# Replacements in a minibinder against PHLOEM PROTEIN 2-LIKE A9-like

The target is the protein PHLOEM PROTEIN 2-LIKE A9-like, from Pentapetalae.

Target sequence: MAASTNKPHWDANTNVPEQKIPTENGLFTIKYPPKKLNIIWGNDSRYWRLPAEPTGSPAELIQVSWLEVTGTFDGAKGKKYEIGFEVSLTPDAFGWNGCHVYVMAKVGKRGKYSWKRSSLENPKTGNFQIPLETLDIKVDDNPNNTDTKIYFGMYEVWSGKWKGGLKIYNAIIKEVPVTPPPATTSS

Starting binder, 65 residues: MSVYEKMDKGLATIEFLKEKLKENYERYYKHIKESGDDGETIERMLEGLEERYLAMVEDLEAMEN

The predicted pose of the binder on its target:
């Protein structure tokens, strides 16, 4: 019994439901609560405080020098997504000066990551989304490419700085229009 | 120039990113070894750290193309 359950990382619980929110033009935004994400060190209460309930409450980063929170999403060929995380900082947050968090995503296991970084030095009050500059990922419509799963995450694994006081409410996968209008007929 | 500035400007090489990753891995390895935890807990945490380090190296190497 000990061999399979004694891991320091929280493995994403696939039974935790996602939230699907309609947006404009028949598109949707998907939100993953924290327990539907892989949270490195997430089973160690010295580093993370995970919510007891699977929805409605954030995961709280107590402190780490290796910040890595990841998930996967079954992308659809020809569609485009914005990837992000809904977060906040506690009043006692620390370690973010001179330290940036990267949101990274790729299509397919062997795909190349795209990324955007965000500084948390001067955080907004309340909940906000990272990356501050949107990260778009388009799933190729090539029929020869069958691996359309999107691998995404939030990373700060390079600085060696200890940091904490980050709350994660959701990962956000927002479907967005692929083809802009060819003419300037609107606003 | 920080790793973040280099990544923003497209100047970072995969080798540079792997170097910084390894530096953080080694620092965290030492933290775990010196934590005061029992040996079984230390072993599990070092295995967990190494798993993530090697996975990230693989991901960075995939970016070289």
């Amino acid at each position: 019994m000990a061999a399979s359950t004694n891991k320091p990382h929280w493995d994403a619980n696939t039974n935790v439901p996602e939230q699907k929110i309609p947006t404009e033009n028949g598109l949707f935004t998907i939100k993953y609560p924290p327990k539907k994400l892989n949270i490195i060190w997430g089973n160690d209460s010295r580093y993370w405080r995970l919510p007891a309930e699977p929805t409605g409450s954030p995961a709280e980063l107590i402190q780490v020098s290796w910040l890595e929170v990841t998930g996967t999403f079954d992308g659809a060929k020809g569609k485009k997504y914005e990837i992000g995380f809904e977060v906040s900082l506690t009043p006692d947050a620390f370690g973010w000066n001179g330290c940036h968090v990267y949101v990274m995503a790729k299509v397919g296991k062997r795909g190349k990551y795209s990324w955007k970084r965000s500084s948390l030095e001067n955080p907004k009050t309340g909940n906000f989304q990272i990356p501050l500059e949107t990260l778009d990922i388009k799933v190729d419509d090539n029929p020869n490419n069958t691996d359309t799963k999107i691998y995404f995450g939030m990373y700060e694994v390079w600085s060696g700085k200890w940091k904490g006081g980050l709350k994660i409410y959701n990962a956000i996968i927002k479907e967005v229009p692929v083809t802009p209008p060819p003419a300037t007929t609107s606003s | 120039m920080s790793v973040y500035e280099k990544m923003d400007k497209g100047l970072a090489t995969i080798e540079f990113l792997k170097e910084k990753l390894k530096e953080n891995y080694e620092r965290y390895y030492k933290h775990i070894k010196e934590s005061g935890d029992d040996g079984e807990t230390i072993e599990r945490m070092l295995e967990g750290l190494e798993e993530r380090y090697l996975a990230m190296v693989e991901d960075l190497e995939a970016m070289e193309n």

Nothing here has been measured at the bench: all structures and effects on binding are a model's predictions.

## A62L

A62L ranks better than the starting design. In the binder's third helix, A62 only grazes target K112, whereas leucine lies against target R110. The longer side chain probably gains nonpolar contact along the arginine's stem. Elsewhere, binder Y4 leaves target C99 and binder D8 loses its salt bridge to target R117. This design becomes the reference, the best so far and the basis for further replacements.

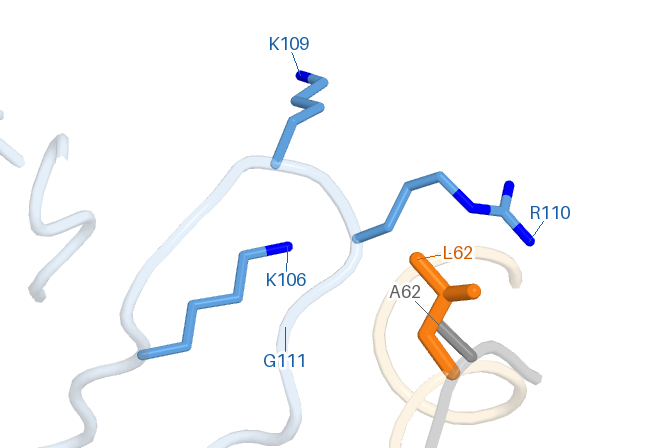
A62L near target K106, K109, R110 and G111, with the old side chain gray, the new one orange and target residues blue. Each close-up shows one of several predicted models, with close polar atoms joined by dashes; only those that persist from model to model count as bonds in the text.

## M56I

M56I is computed to be favorable. Methionine at this third-helix position touches target Y155 and W158, while isoleucine meets target W66 and V157 instead. A branched, less flexible side chain may fit this hydrophobic patch more snugly. The reference now carries A62L+M56I.

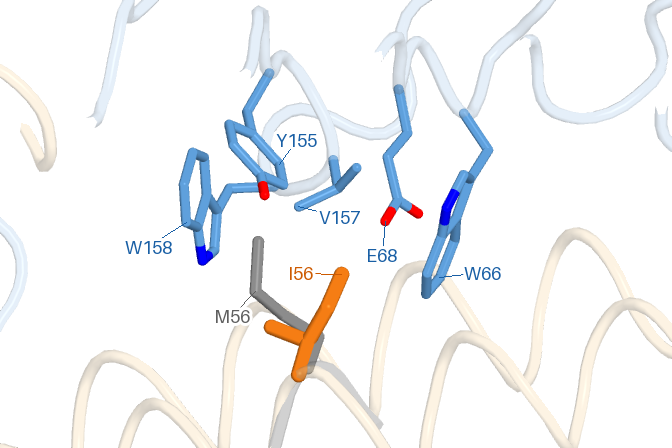
M56I among target W66, E68, Y155, V157 and W158.

## M7I+Y28E+I56L+E64M

With M7I+Y28E+I56L+E64M, the design ranks far worse. Y28, in the binder's second helix, rests against target W41, W66 and W162; glutamate trades these for a hydrogen bond to target S65, whose backbone loses its bond to binder N24. Binder position 7 moves from target W115 and W158 to Y102, L56 adds target Y155, and position 64 stays off the interface. Putting a charge in place of a ring among tryptophans is a plausible cause, but no replacement is isolated. The reference stands.

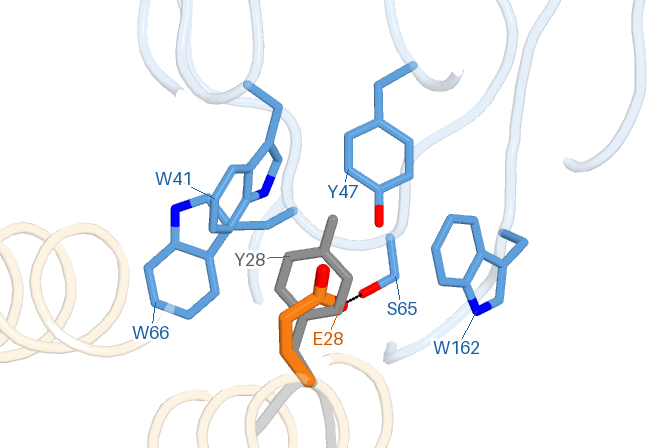
Y28E with target W41, Y47, S65, W66 and W162.

## E51P

E51P makes the design less likely to bind, by the model. Binder E51 just brushes target H9, and proline has no lasting contact. Proline lacks the backbone NH that a helix needs, so it probably disturbs the third helix. Binder N65 gains a backbone hydrogen bond to target K112, but the replacement is dropped.

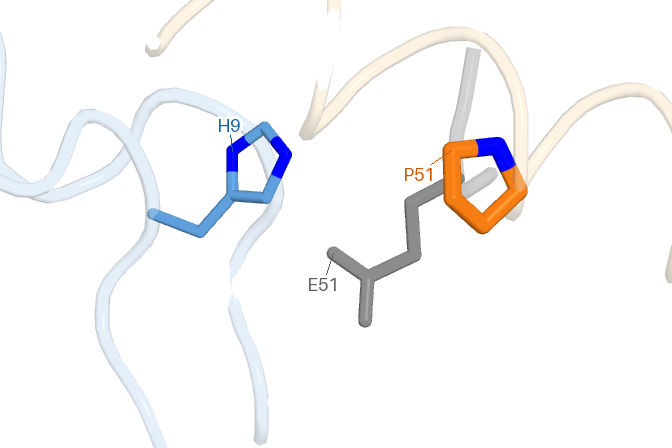
E51P beside target H9.

## S2D

S2D ranks about level with the reference. Neither serine nor aspartate in the binder's N-terminal loop holds on to the target in this design, which may explain the indifference. The reference is unchanged.

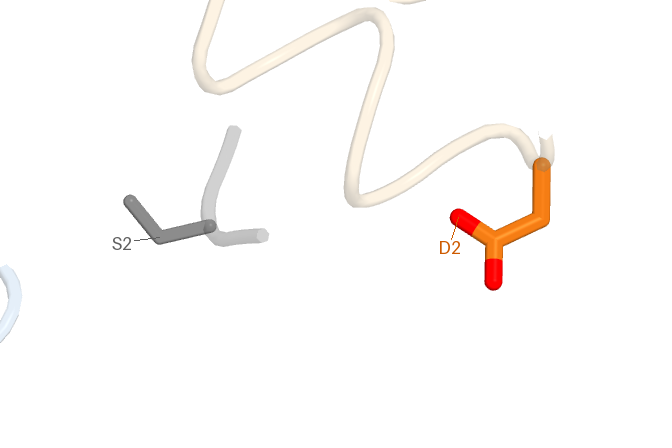
S2D, with the old binder overlaid on the new pose and no target residue near enough to draw.

## L21F

L21F is computed to be strongly unfavorable and is not kept. Both residues reach from the second helix to target W66 and V157. The differences lie nearby: binder Y53 loses target W66, and binder I56 picks up target E68. The ring may be too bulky here, displacing its neighbors.

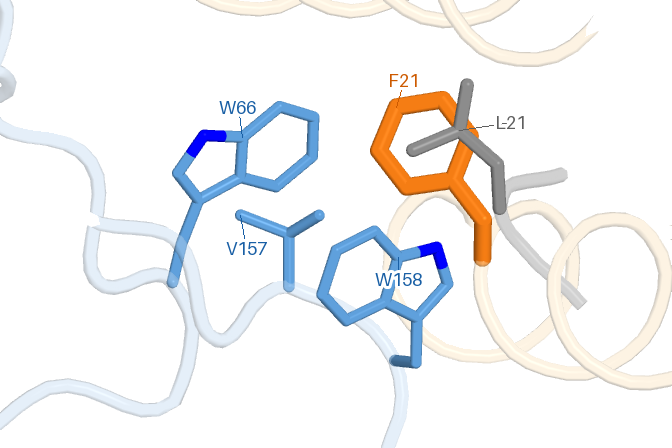
L21F against target W66, V157 and W158.

## G48Y

The G48Y design ranks worse. In the third helix, the backbone of G48 hydrogen-bonds to target H9. Tyrosine leans on target P8 and H9 but loses that bond, which suggests that glycine allows a closer backbone approach. New contacts from binder Y4 and I32 apparently do not compensate, and glycine stays.

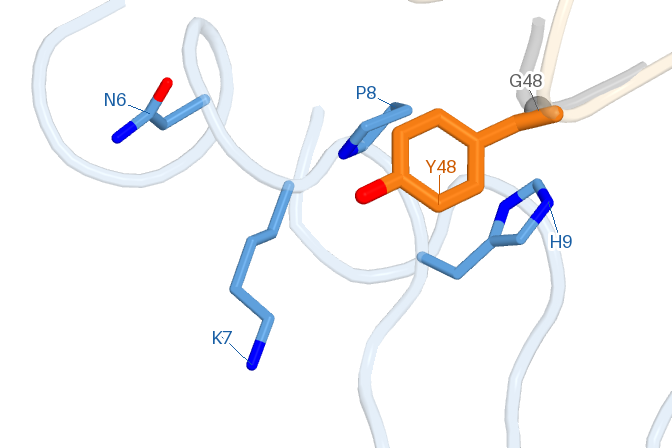
G48Y alongside target N6, K7, P8 and H9.

## Y28Q+H31N+L62D+M63A

By the model, Y28Q+H31N+L62D+M63A is less likely to bind. Binder Q28 gives up the tryptophan cluster for a hydrogen bond to target S65. One turn along, N31 loses histidine's hydrogen bond to target Y47 and most of its contact with W162. Binder D62 still meets target R110, but A63 no longer reaches target W115. Reduced contact with aromatic residues may be the cost, though it cannot be assigned to one replacement. None is kept.

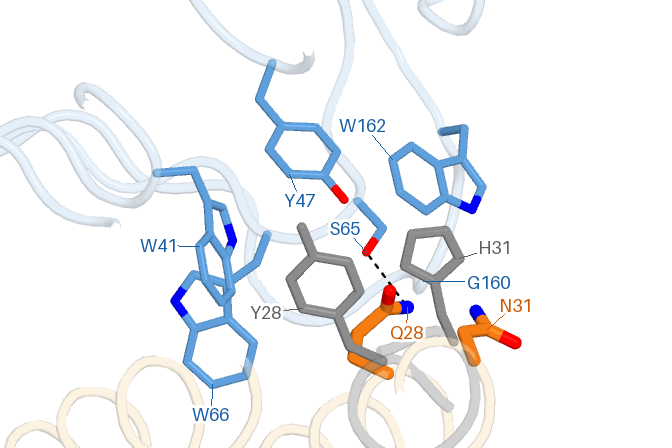
Y28Q+H31N with target W41, Y47, S65, W66 and W162.

## M7L+L17I+Y28Q+M63A

The combination M7L+L17I+Y28Q+M63A is computed to be unfavorable. Binder Q28 again turns to target S65, A63 again loses target W115, and the unchanged H31 loses its bond to target Y47. Binder L7 exchanges target W158 for Y102, while position 17 remains at the fringe of W158. Every design lacking Y28 ranks lower, which points to its ring without isolating it. The reference holds.

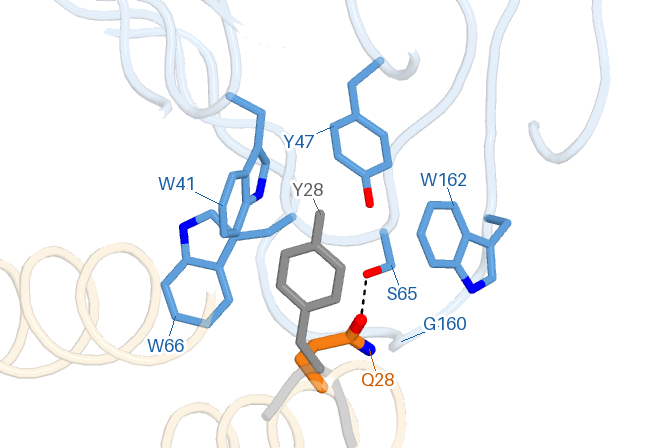
Y28Q amid target W41, Y47, S65, W66 and W162.

## L21W

L21W ranks far worse. Tryptophan keeps target W66 and V157 and adds W158. However, binder N24 loses its hydrogen bonds to the backbone of target S65 and V157, and binder Y53 again comes off target W66. Both aromatic replacements suggest a space sized for leucine, where extra bulk disrupts the surrounding contacts. L21 stays.

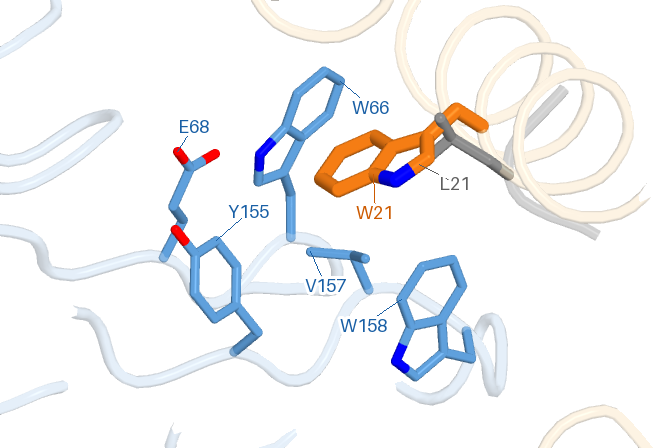
L21W among target W66, E68, Y155, V157 and W158.

## S2D+Y4M+M7F+I56M

S2D+Y4M+M7F+I56M is more likely to bind, by the model. Binder D2 now hydrogen-bonds to target H100 and Y102. In the first helix, where Y4 touches only target Y102, M4 spans Y102, W115 and W158; F7 keeps target W115 but gives up W158. Binder V3 also reaches target W158, and binder E5 engages target Y102 and R117. Back as methionine, position 56 moves from target W66 and V157 to Y155.

The N-terminal end appears to settle more closely against the target. Since S2D alone changes little, its new bonds probably depend on the accompanying replacements. All four enter the reference, alongside A62L.

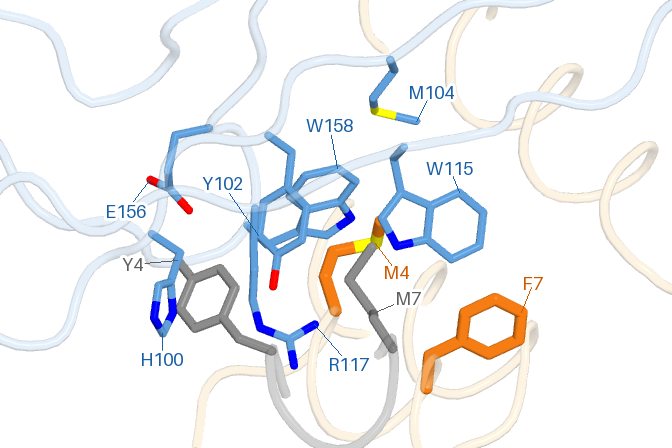
Y4M+M7F with target H100, Y102, W115, R117 and W158.

## E40N

E40N is computed to be roughly neutral. This third-helix position has no persistent target partner as either residue, so its charge seems to matter little. Binder D2 gains some contact with target H100, but the replacement is not carried forward.

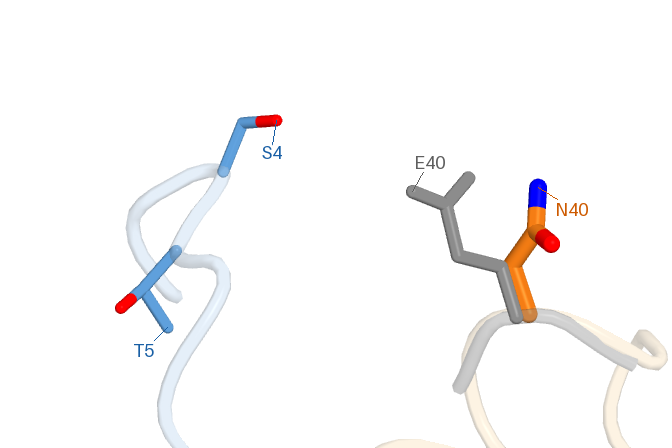
E40N near target S4 and T5.

## E5D+D8A+M56F+N65D

The design with E5D+D8A+M56F+N65D ranks worse. Binder D5 keeps the salt bridge to target R117 but loses the backbone hydrogen bond to target Y102. Binder A8 gives up its own bridge to R117 and most contact with target W115. Binder F56 spreads across target M104, Y155, V157 and W158, while position 65 still only skims target K112. The polar losses may outweigh the wider hydrophobic contact, or the ring may itself fit poorly. The reference remains.

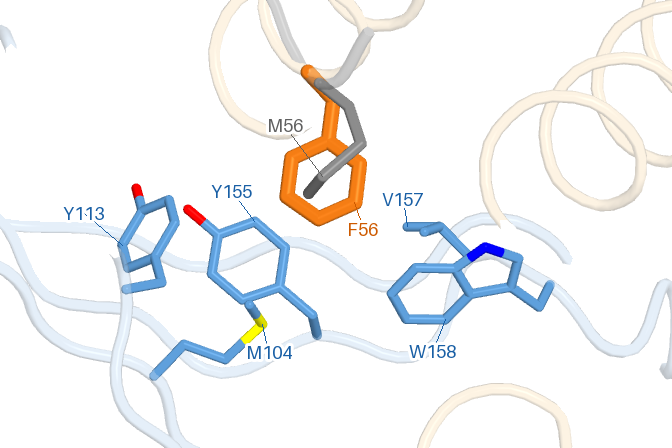
M56F among target M104, Y113, Y155, V157 and W158.

## E51S

E51S leaves the ranking about the same and is not adopted. Like proline, serine loses the faint contact with target H9, yet it carries no clear penalty. This supports the inference that proline's cost comes from the helix backbone.

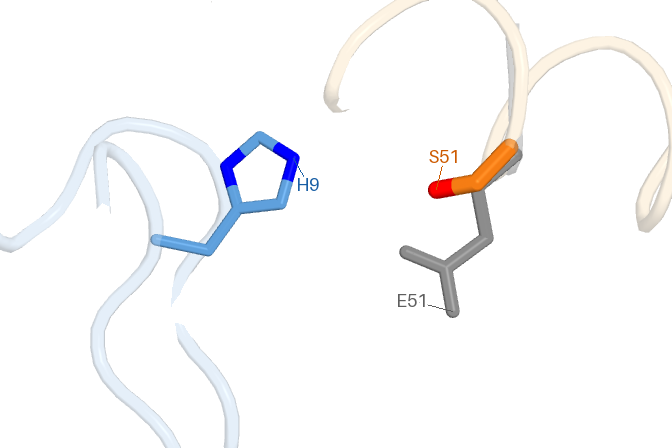
E51S beside target H9.

## D8I

D8I is computed to be unfavorable. Isoleucine preserves the first helix's contact with target W115 but cannot form aspartate's salt bridge to target R117. The lost charge pair is the likeliest reason, although distant contacts also shift, with binder L62 leaving target R110. D8 is retained.

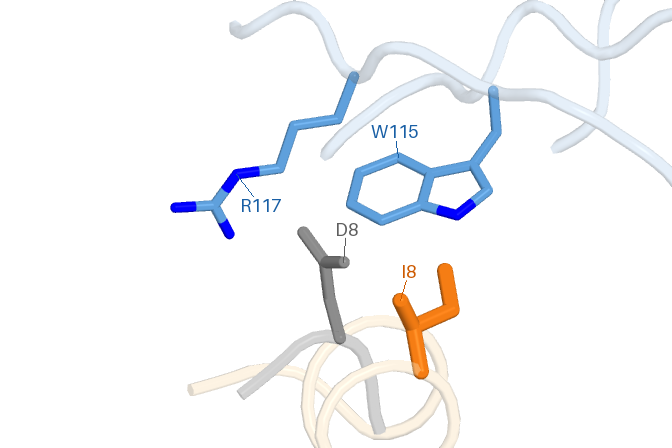
D8I next to target W115 and R117.

## M4Y

The reversion M4Y ranks worse. Methionine nestles among target Y102, W115 and W158, whereas tyrosine finds no stable partner, and binder D2 loses its hydrogen bonds to target H100 and Y102. This isolates a contribution from M4 in the current background: its flexible chain probably fits between the rings and helps position D2. Methionine stays.

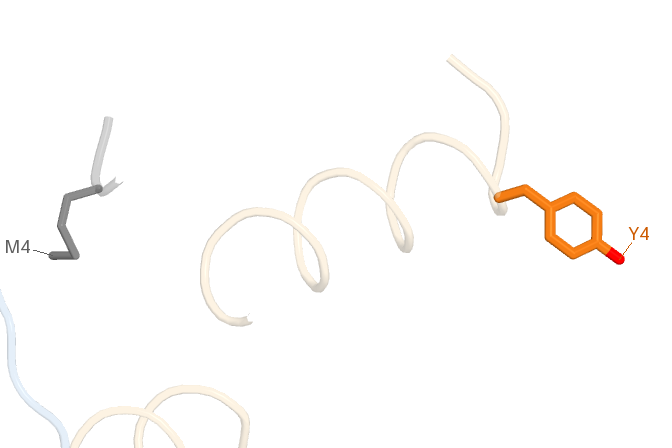
M4Y, with the old binder overlaid on the new pose and no target residue near enough to draw.

## M4V+M45V+L49M+Y53M

M4V+M45V+L49M+Y53M is far less likely to bind, by the model. In the reference, binder M4 occupies its aromatic site, while in the third helix M45 covers target W41 and Y47, L49 covers target W41 and W66, and Y53 meets target W66. The model cannot place the new design reliably, so there are no new contacts to explain the result or single out a replacement. All four are discarded.

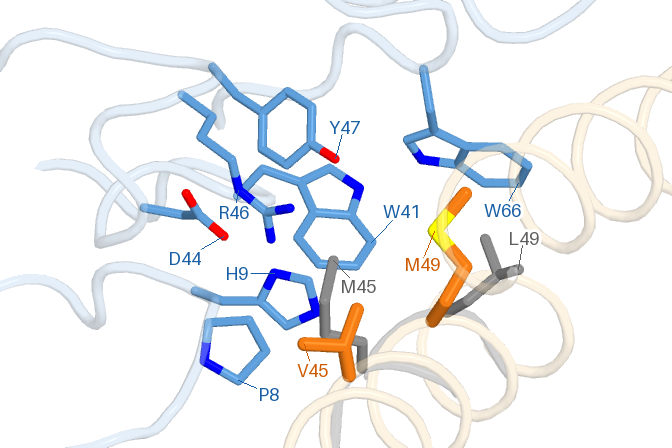
M45V+L49M with target H9, W41, Y47 and W66.

## The final design

The best design overall carries S2D+Y4M+M7F+A62L, with position 56 back at its original methionine. It ranks far better than the start, and its interface is predicted with confidence.

Final sequence: MDVMEKFDKGLATIEFLKEKLKENYERYYKHIKESGDDGETIERMLEGLEERYLAMVEDLELMEN

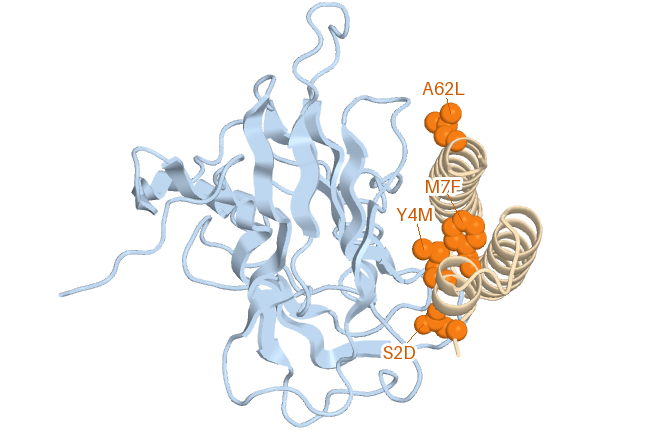
The final complex, with the target pale blue, the binder pale orange and the side chains changed by S2D+Y4M+M7F+A62L as orange spheres.

## What this target wants from a binder

The predictions favor well-fitted hydrophobic side chains over the target's W41, W66, V157 and W162. On the binder, that means leucine at 21 and probably an aromatic ring at 28, supported by M45, L49 and Y53. Position 56 takes methionine or isoleucine, with isoleucine ranking better in the only direct comparison. At the patch formed by target Y102, W115 and W158, they favor flexible methionine at binder position 4, accompanied by D2, V3 and F7. Leucine is preferred to alanine at 62, beside target R110.

Polar contacts frame these patches. The predictions favor an acidic residue at binder position 8, facing target R117 together with binder E5, and glycine at 48, whose backbone bonds to target H9. The best design also keeps hydrogen bonds from binder N24 to the target backbone and from binder H31 to target Y47. Binder D37, R52, E58 and D59 pair with target R46, E68, R110 and K106, respectively, though none of those four is varied.

The model disfavors aromatic bulk at binder position 21, tyrosine at 4 or 48, proline at 51 and loss of the charge at 8, as well as the combinations that put glutamate or glutamine at 28. Asparagine at 40 and serine at 51 make little difference. A larger side chain that touches more of the target can still rank worse when established contacts are lost around it.